Interviewer: This site on a TF-B3 domain-containing protein from Malpighiales mixes positively charged arginines with histidines and exposed backbone. How can a helical minibinder complement that chemistry?

Target: MEQHLFTKLLSQTDTSHRLTIPVANLGDFDIPSGQHAINIEATDTTEQQWTFTLSIRRNNNPNPRPVFNGQWIRFVREKGLRAGDRIVFSRQQTEGDGVQYRIRAEREIFNIWVNVQ

Starting binder: MKERIRIAREFIRRLLREYRENPDESYDDKLSMMLMKLDQLMNDLYEEHPDKAELFNKIDDEIERVLDESAGNPEEVAILILEAFDKIEEILSQ

Computed backbone of the complex, before any changes:
Amino acid sequence: MEQHLFTKLLSQTDTSHRLTIPVANLGDFDIPSGQHAINIEATDTTEQQWTFTLSIRRNNNPNPRPVFNGQWIRFVREKGLRAGDRIVFSRQQTEGDGVQYRIRAEREIFNIWVNVQ
Amino acid sequence: MKERIRIAREFIRRLLREYRENPDESYDDKLSMMLMKLDQLMNDLYEEHPDKAELFNKIDDEIERVLDESAGNPEEVAILILEAFDKIEEILSQ
Repeated sequence: MEQHLFTKLLSQTDTSHRLTIPVANLGDFDIPSGQHAINIEATDTTEQQWTFTLSIRRNNNPNPRPVFNGQWIRFVREKGLRAGDRIVFSRQQTEGDGVQYRIRAEREIFNIWVNVQ
Repeated sequence: MKERIRIAREFIRRLLREYRENPDESYDDKLSMMLMKLDQLMNDLYEEHPDKAELFNKIDDEIERVLDESAGNPEEVAILILEAFDKIEEILSQ
């Protein structure tokens, strides 16, 4: 069963440098104790794989600012995403203890969100 | 720490030089590598110098503000990072 994690309306910063993800969803990613970054493998709607690096800043701030680095900007450029588009990020448990992440990009056209592939 | 900053600075300068030689082929990769190197160094700084975290936070906030206000190509990002390294070295010399 696929579990929705977050939907984010992209800002200009999200499309130019790195994606800030919602803090509430940080716990959905298992960053090992003592670490501040992990690689997240996600599959898009065309079955292409992307490696995003989820990282946080350990700066004694009680409100961390988690981001996706890695292939995020390549994803934005290859899909032609811009501020105002959105992404939908989800997780699917596989057999055993495996996890598969999925990402899709959407654009609002006449009040309908359509897939950007 | 000073050696790690020197190595990181050389890494950023190399990425900038490589970007300038082939901007169309390497835009996405160079941008990502620069930002990830910055993230790595900043986390090293917070770990080794927790008493200076508020000063490092100001640098982080300024970087984020500049990135929010610009389209940020790898050349502009490299210059921003190198300037941040200068401020960090000044903080560490206090």

Designer: Initially, through acidic and hydrophobic side chains on its second and third helices. Every structure and binding effect here comes from computation, not experiment.

Interviewer: Would you expect the binder mutations p.Asp24Glu/p.Ser32Asp/p.Glu64Asp to help engagement?

Designer: No, they should hinder it greatly. Originally, Ser32 hydrogen-bonds to target Gly70's backbone, and Glu64 pairs with target Arg18. The variant has no reliable placement, so blame is unclear.

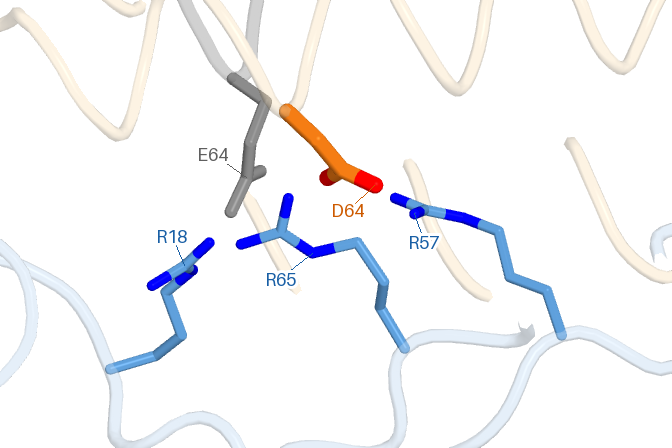
Binder p.Glu64Asp beside target Arg18, Arg57 and Arg65, with the old side chain gray, the new orange and the target's residues blue. The close-ups each come from a single predicted structure, whose polar contacts are dashed; the text counts only contacts that most of the models share.

Interviewer: Will p.Arg13Glu/p.Glu54Lys/p.Gly72Leu strengthen engagement?

Designer: Yes, greatly, the prediction says, making this the current lead. Loop residue Gly72 only grazes the target, whereas leucine packs against its His17 and adds a backbone hydrogen bond. Positions 13 and 54 make no lasting contact, so leucine is the likeliest contributor, though it isn't isolated.

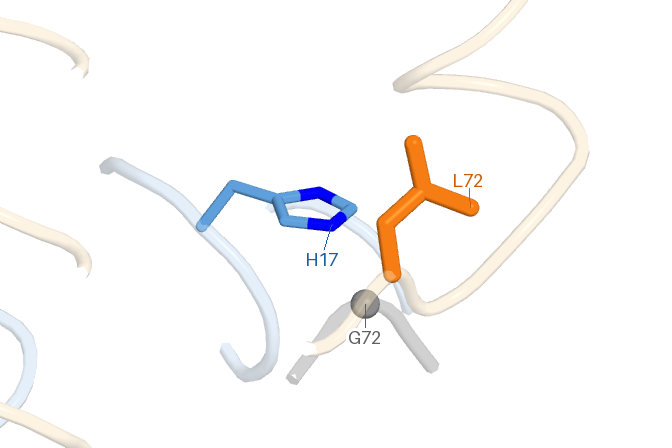
p.Gly72Leu beside target His17.

Interviewer: Which binds more tightly, p.Leu31Ala/p.Tyr46Phe/p.Ala71Ser or the current lead?

Designer: The lead, by a wide predicted margin; the variant's placement is uncertain. Alanine shortens Leu31, which rests on target His17 and Ile73, while phenylalanine removes Tyr46's hydroxyl near target Asn59. Either might matter.

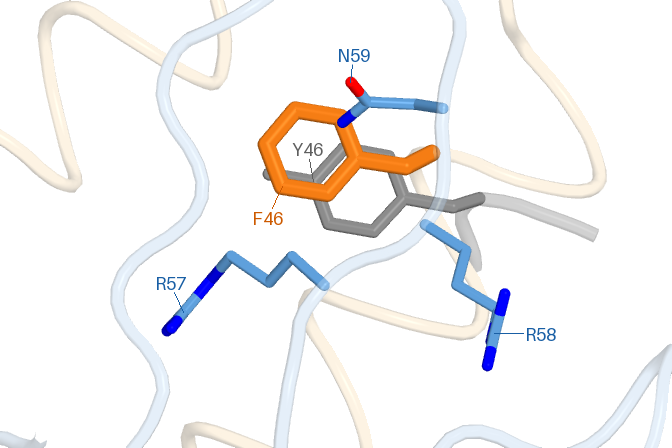
p.Tyr46Phe beside target Arg57, Arg58 and Asn59.

Interviewer: Does p.Leu35Phe/p.Tyr46Leu/p.Glu64Lys favour binding?

Designer: It strongly disfavours modelled binding, leaving no trustworthy pose. Lysine puts positive charge where Glu64 pairs with target Arg65, plausibly causing repulsion, but the packing residues at 35 and 46 change too.

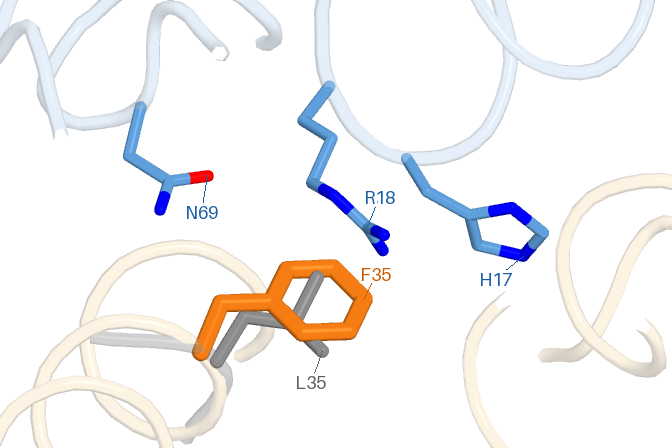
p.Leu35Phe, overlaid on the earlier pose, beside target His17, Arg18 and Asn69.

Interviewer: Evaluate p.Leu31Tyr/p.Leu35Ile/p.Leu67Gln: better, worse or equivalent?

Designer: Much worse in prediction, with no dependable complex. These leucines all pack against target His17, which may suit their shape and nonpolar character.

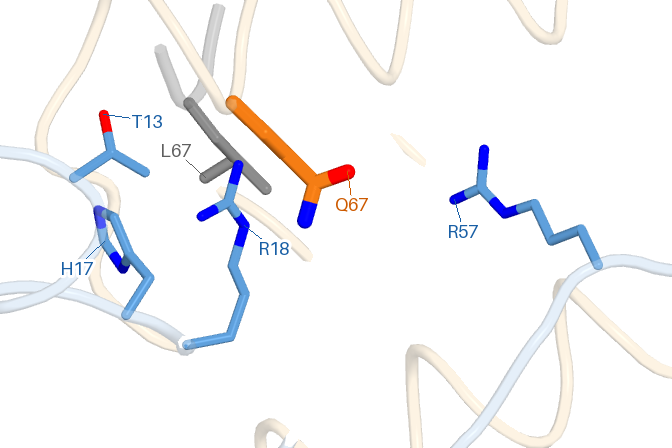
p.Leu67Gln beside target Thr13, His17, Arg18 and Arg57.

Interviewer: Does p.Asp24Glu/p.Ser32Asp improve or spoil binding?

Designer: It's predicted to spoil it badly. Asp32 keeps serine's bond to target Gly70, but position 24 stops brushing target Arg77, and Leu67 loses its backbone bond to target Thr13. Those changes hardly explain so large a drop.

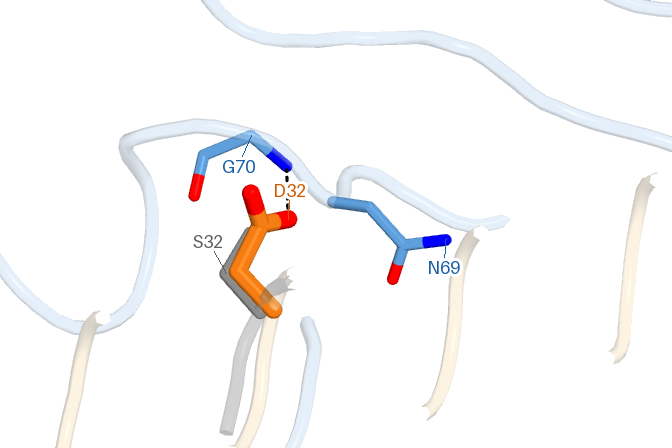
p.Ser32Asp beside target Asn69 and Gly70.

Interviewer: Should p.Met36Asp/p.Asn43Asp/p.Asn57Ser help?

Designer: No, it should hurt severely, and no convincing pose emerges. In the lead, Met36 packs on target Thr53 and Asn69, and Asn43 bonds to the backbone of target Ile56 and Arg58. Aspartate offers neither methionine's nonpolar reach nor asparagine's hydrogen-bond donor.

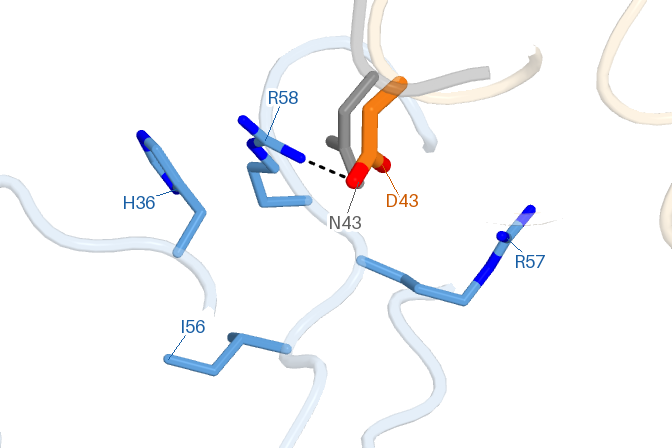
p.Asn43Asp beside target His36, Ile56, Arg57 and Arg58.

Interviewer: Will p.Asp28Glu/p.Leu35Val/p.Asn43Arg engage more strongly?

Designer: No, far less strongly in the model, which cannot place it reliably. Arginine may be too long and positive for Asn43's spot beside target Arg57, and valine may fall short of target His17.

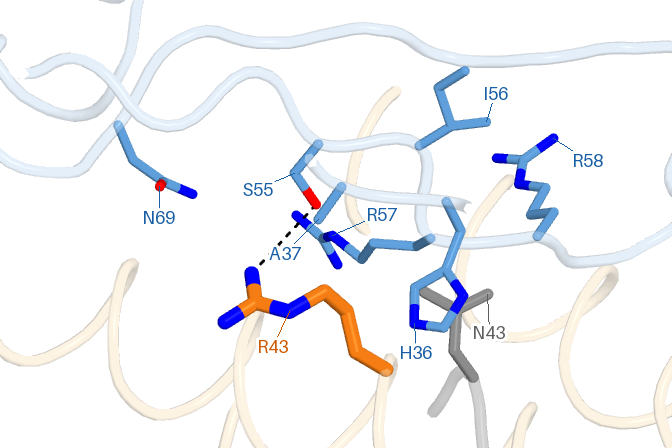
p.Asn43Arg beside target His36, Ala37 and the Ser55–Arg58 stretch.

Interviewer: Which binds tighter, p.Leu31Ser/p.Tyr46Glu/p.Asp68Gln or the current lead?

Designer: The lead, by a large computed margin. Ser31 and Glu46 find hydrogen bonds to target His17 and Asn60 respectively, but the binder shifts. Position 68 loses its salt bridge to target Arg65, and Asp28 leaves the target's Ile73–Arg77 helix. The new bonds apparently don't compensate.

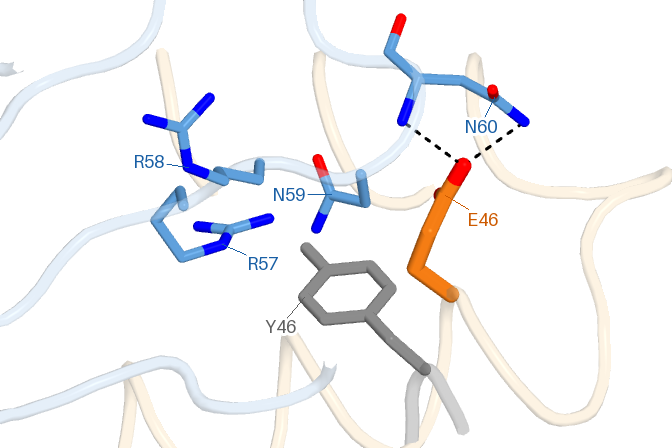
p.Tyr46Glu beside target Arg57, Arg58, Asn59 and Asn60.

Interviewer: Does p.Tyr27Trp/p.Leu72Ala favour or disfavour binding?

Designer: It disfavours predicted binding heavily. Tryptophan loses tyrosine's packing on target Arg77. Alanine keeps the backbone bond to target His17 but loses leucine's packing. Both suggest that side-chain fit matters, though their effects can't be separated.

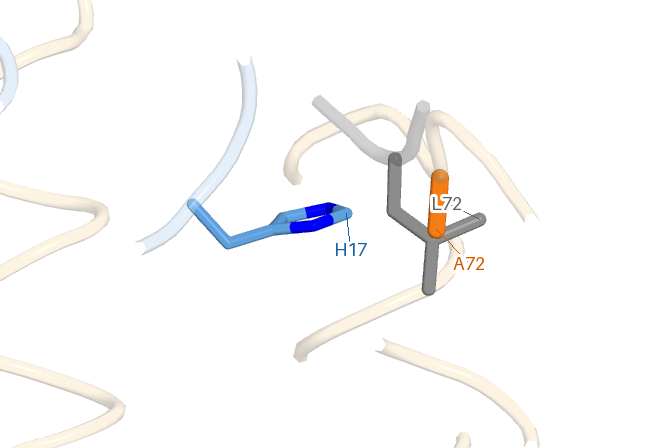
p.Leu72Ala beside target His17.

Interviewer: Is p.Asp29Asn/p.Asn43Asp/p.Leu67Lys better, worse or equivalent?

Designer: Predicted to be far worse, without a credible pose. It neutralises Asp29, the partner of target Arg74, removes Asn43's donor and puts charge where Leu67 meets target His17.

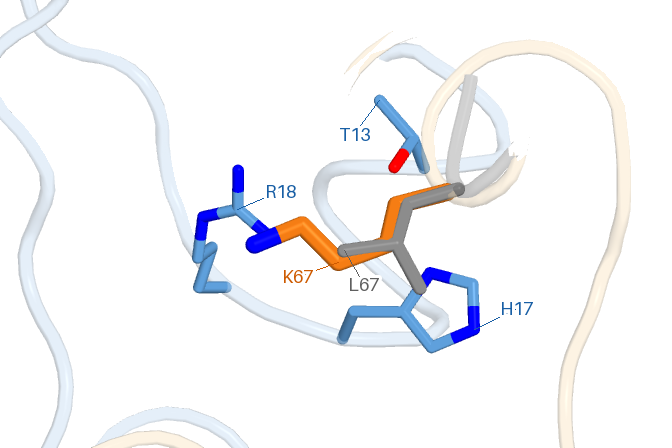
p.Leu67Lys, overlaid on the earlier pose, beside target Thr13, His17 and Arg18.

Interviewer: Does p.Asp24Glu/p.Glu64Asp tend to improve or spoil binding?

Designer: It improves modelled binding and becomes the current lead. Glu24 holds no contact, but Asp64 keeps glutamate's salt bridge to target Arg65 and adds target Arg18, a plausible source of the gain. Since Glu24 is acceptable here, suspicion for the sixth step falls on Asp32.

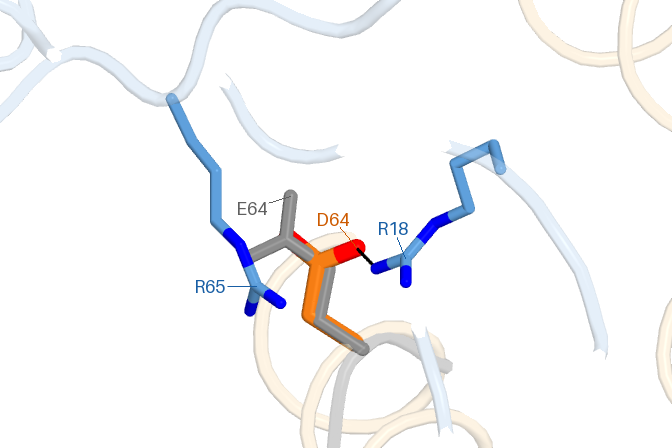
p.Glu64Asp beside target Arg18 and Arg65.

Interviewer: Would you expect p.Ser32Asp/p.Leu38Phe/p.Asp61Asn to help?

Designer: No, it should hinder considerably. Phe38 and Asn61 only skim the target. Asp32 still bonds to target Gly70, while Asp39 loses its bond to target Ser55. Asp32 is again suspect, though the contacts don't show why.

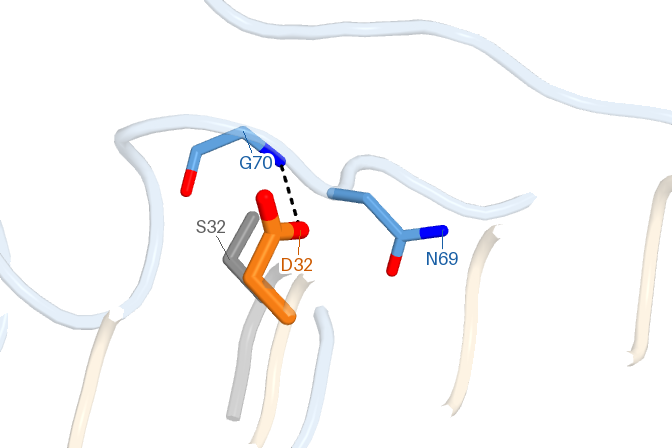
p.Ser32Asp beside target Asn69 and Gly70.

Interviewer: Will p.Asp28Pro/p.Met42Phe/p.Asp64Glu strengthen engagement?

Designer: Yes, in prediction, and it becomes the current lead. Like aspartate, Pro28 packs on target Ile73, Arg74 and Arg77, but it is nonpolar and may steady the start of its helix. Phe42 replaces methionine against target Arg57, offering an aromatic face to that cation. The restored Glu64 bridges target Arg57 as well as Arg18 and Arg65. No mutation earns sole credit.

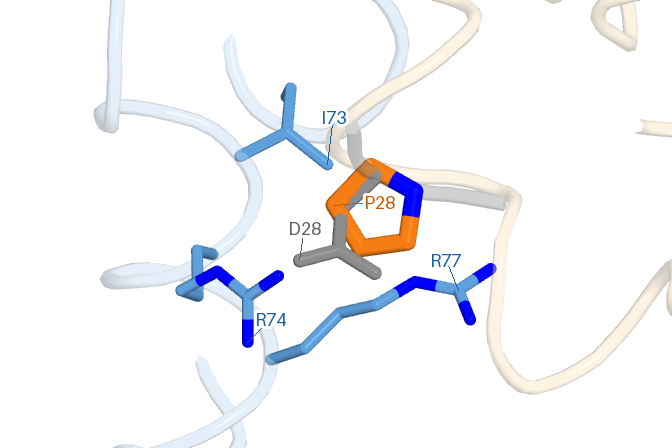
p.Asp28Pro beside target Ile73, Arg74 and Arg77.

Interviewer: Which binds more tightly, p.Asp61Asn/p.Ser70Thr or the current lead?

Designer: Neither; the predictions look equivalent, so the lead stays. Position 70 bonds to target His17 through backbone, which threonine preserves, and position 61 goes from no lasting contact to a glancing one.

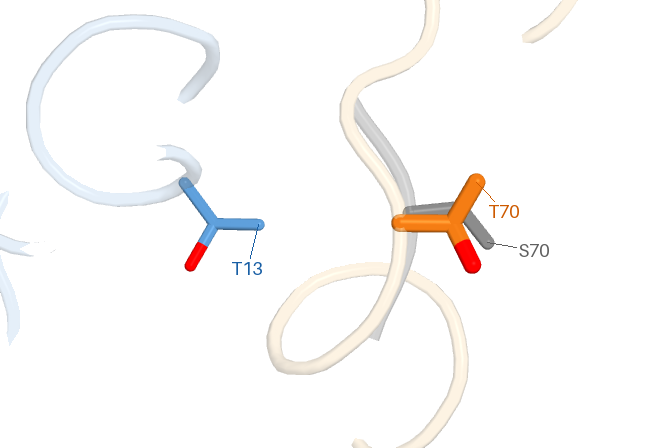
p.Ser70Thr beside target Thr13.

Interviewer: Does p.Ser32Asp/p.Asn57Glu/p.Glu64Asp favour binding?

Designer: It disfavours computed binding. Asp32 lacks serine's bond to target Asn69, Glu57 loses asparagine's bond to target Asn59, and Asp64 keeps a salt bridge only with target Arg57. Aspartate at 64 accompanied an earlier gain, so the preferred length may depend on context.

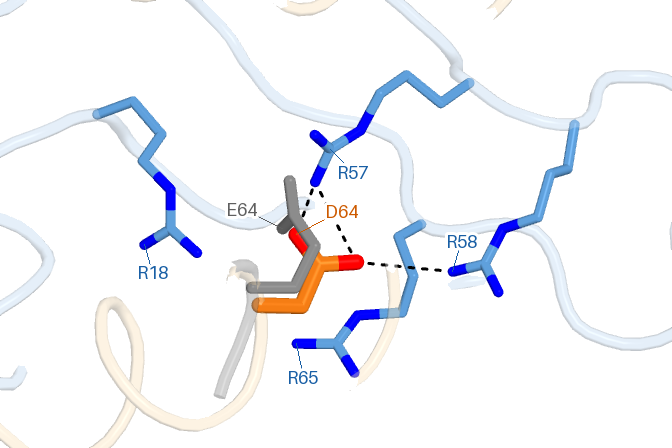
p.Glu64Asp beside target Arg18, Arg57, Arg58 and Arg65.

Interviewer: Which design is best overall?

Designer: The current lead, predicted to bind far better than the start, with a confidently modelled interface. It carries p.Arg13Glu/p.Asp24Glu/p.Asp28Pro/p.Met42Phe/p.Glu54Lys/p.Gly72Leu.

Final binder: MKERIRIAREFIERLLREYRENPEESYPDKLSMMLMKLDQLFNDLYEEHPDKAKLFNKIDDEIERVLDESALNPEEVAILILEAFDKIEEILSQ

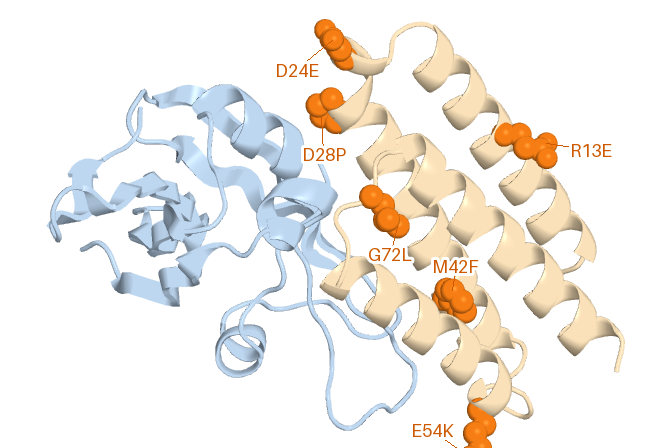
The final complex, target pale blue and binder pale orange, with side chains differing from the start as orange spheres.

Interviewer: What does this target want from a binder?

Designer: The predictions favour acids at binder positions 29, 39, 60, 64 and 68, facing target Arg18, Arg57, Arg65 and Arg74. They favour leucines at 35, 67 and 72 around target His17, with Leu31 retained. Binder Tyr27, Pro28, Met36, Phe42 and Tyr46 supply further packing, while Ser32, Asn43 and Asn57 provide neutral hydrogen bonding.

Though drawn from combined mutations, the predictions argue against shrinking those leucines or making them polar, and against positive charge at 43, 64 or 67. Nor is acid welcome everywhere on this basic surface: every variant with aspartate at 32 or 43 is predicted to bind worse.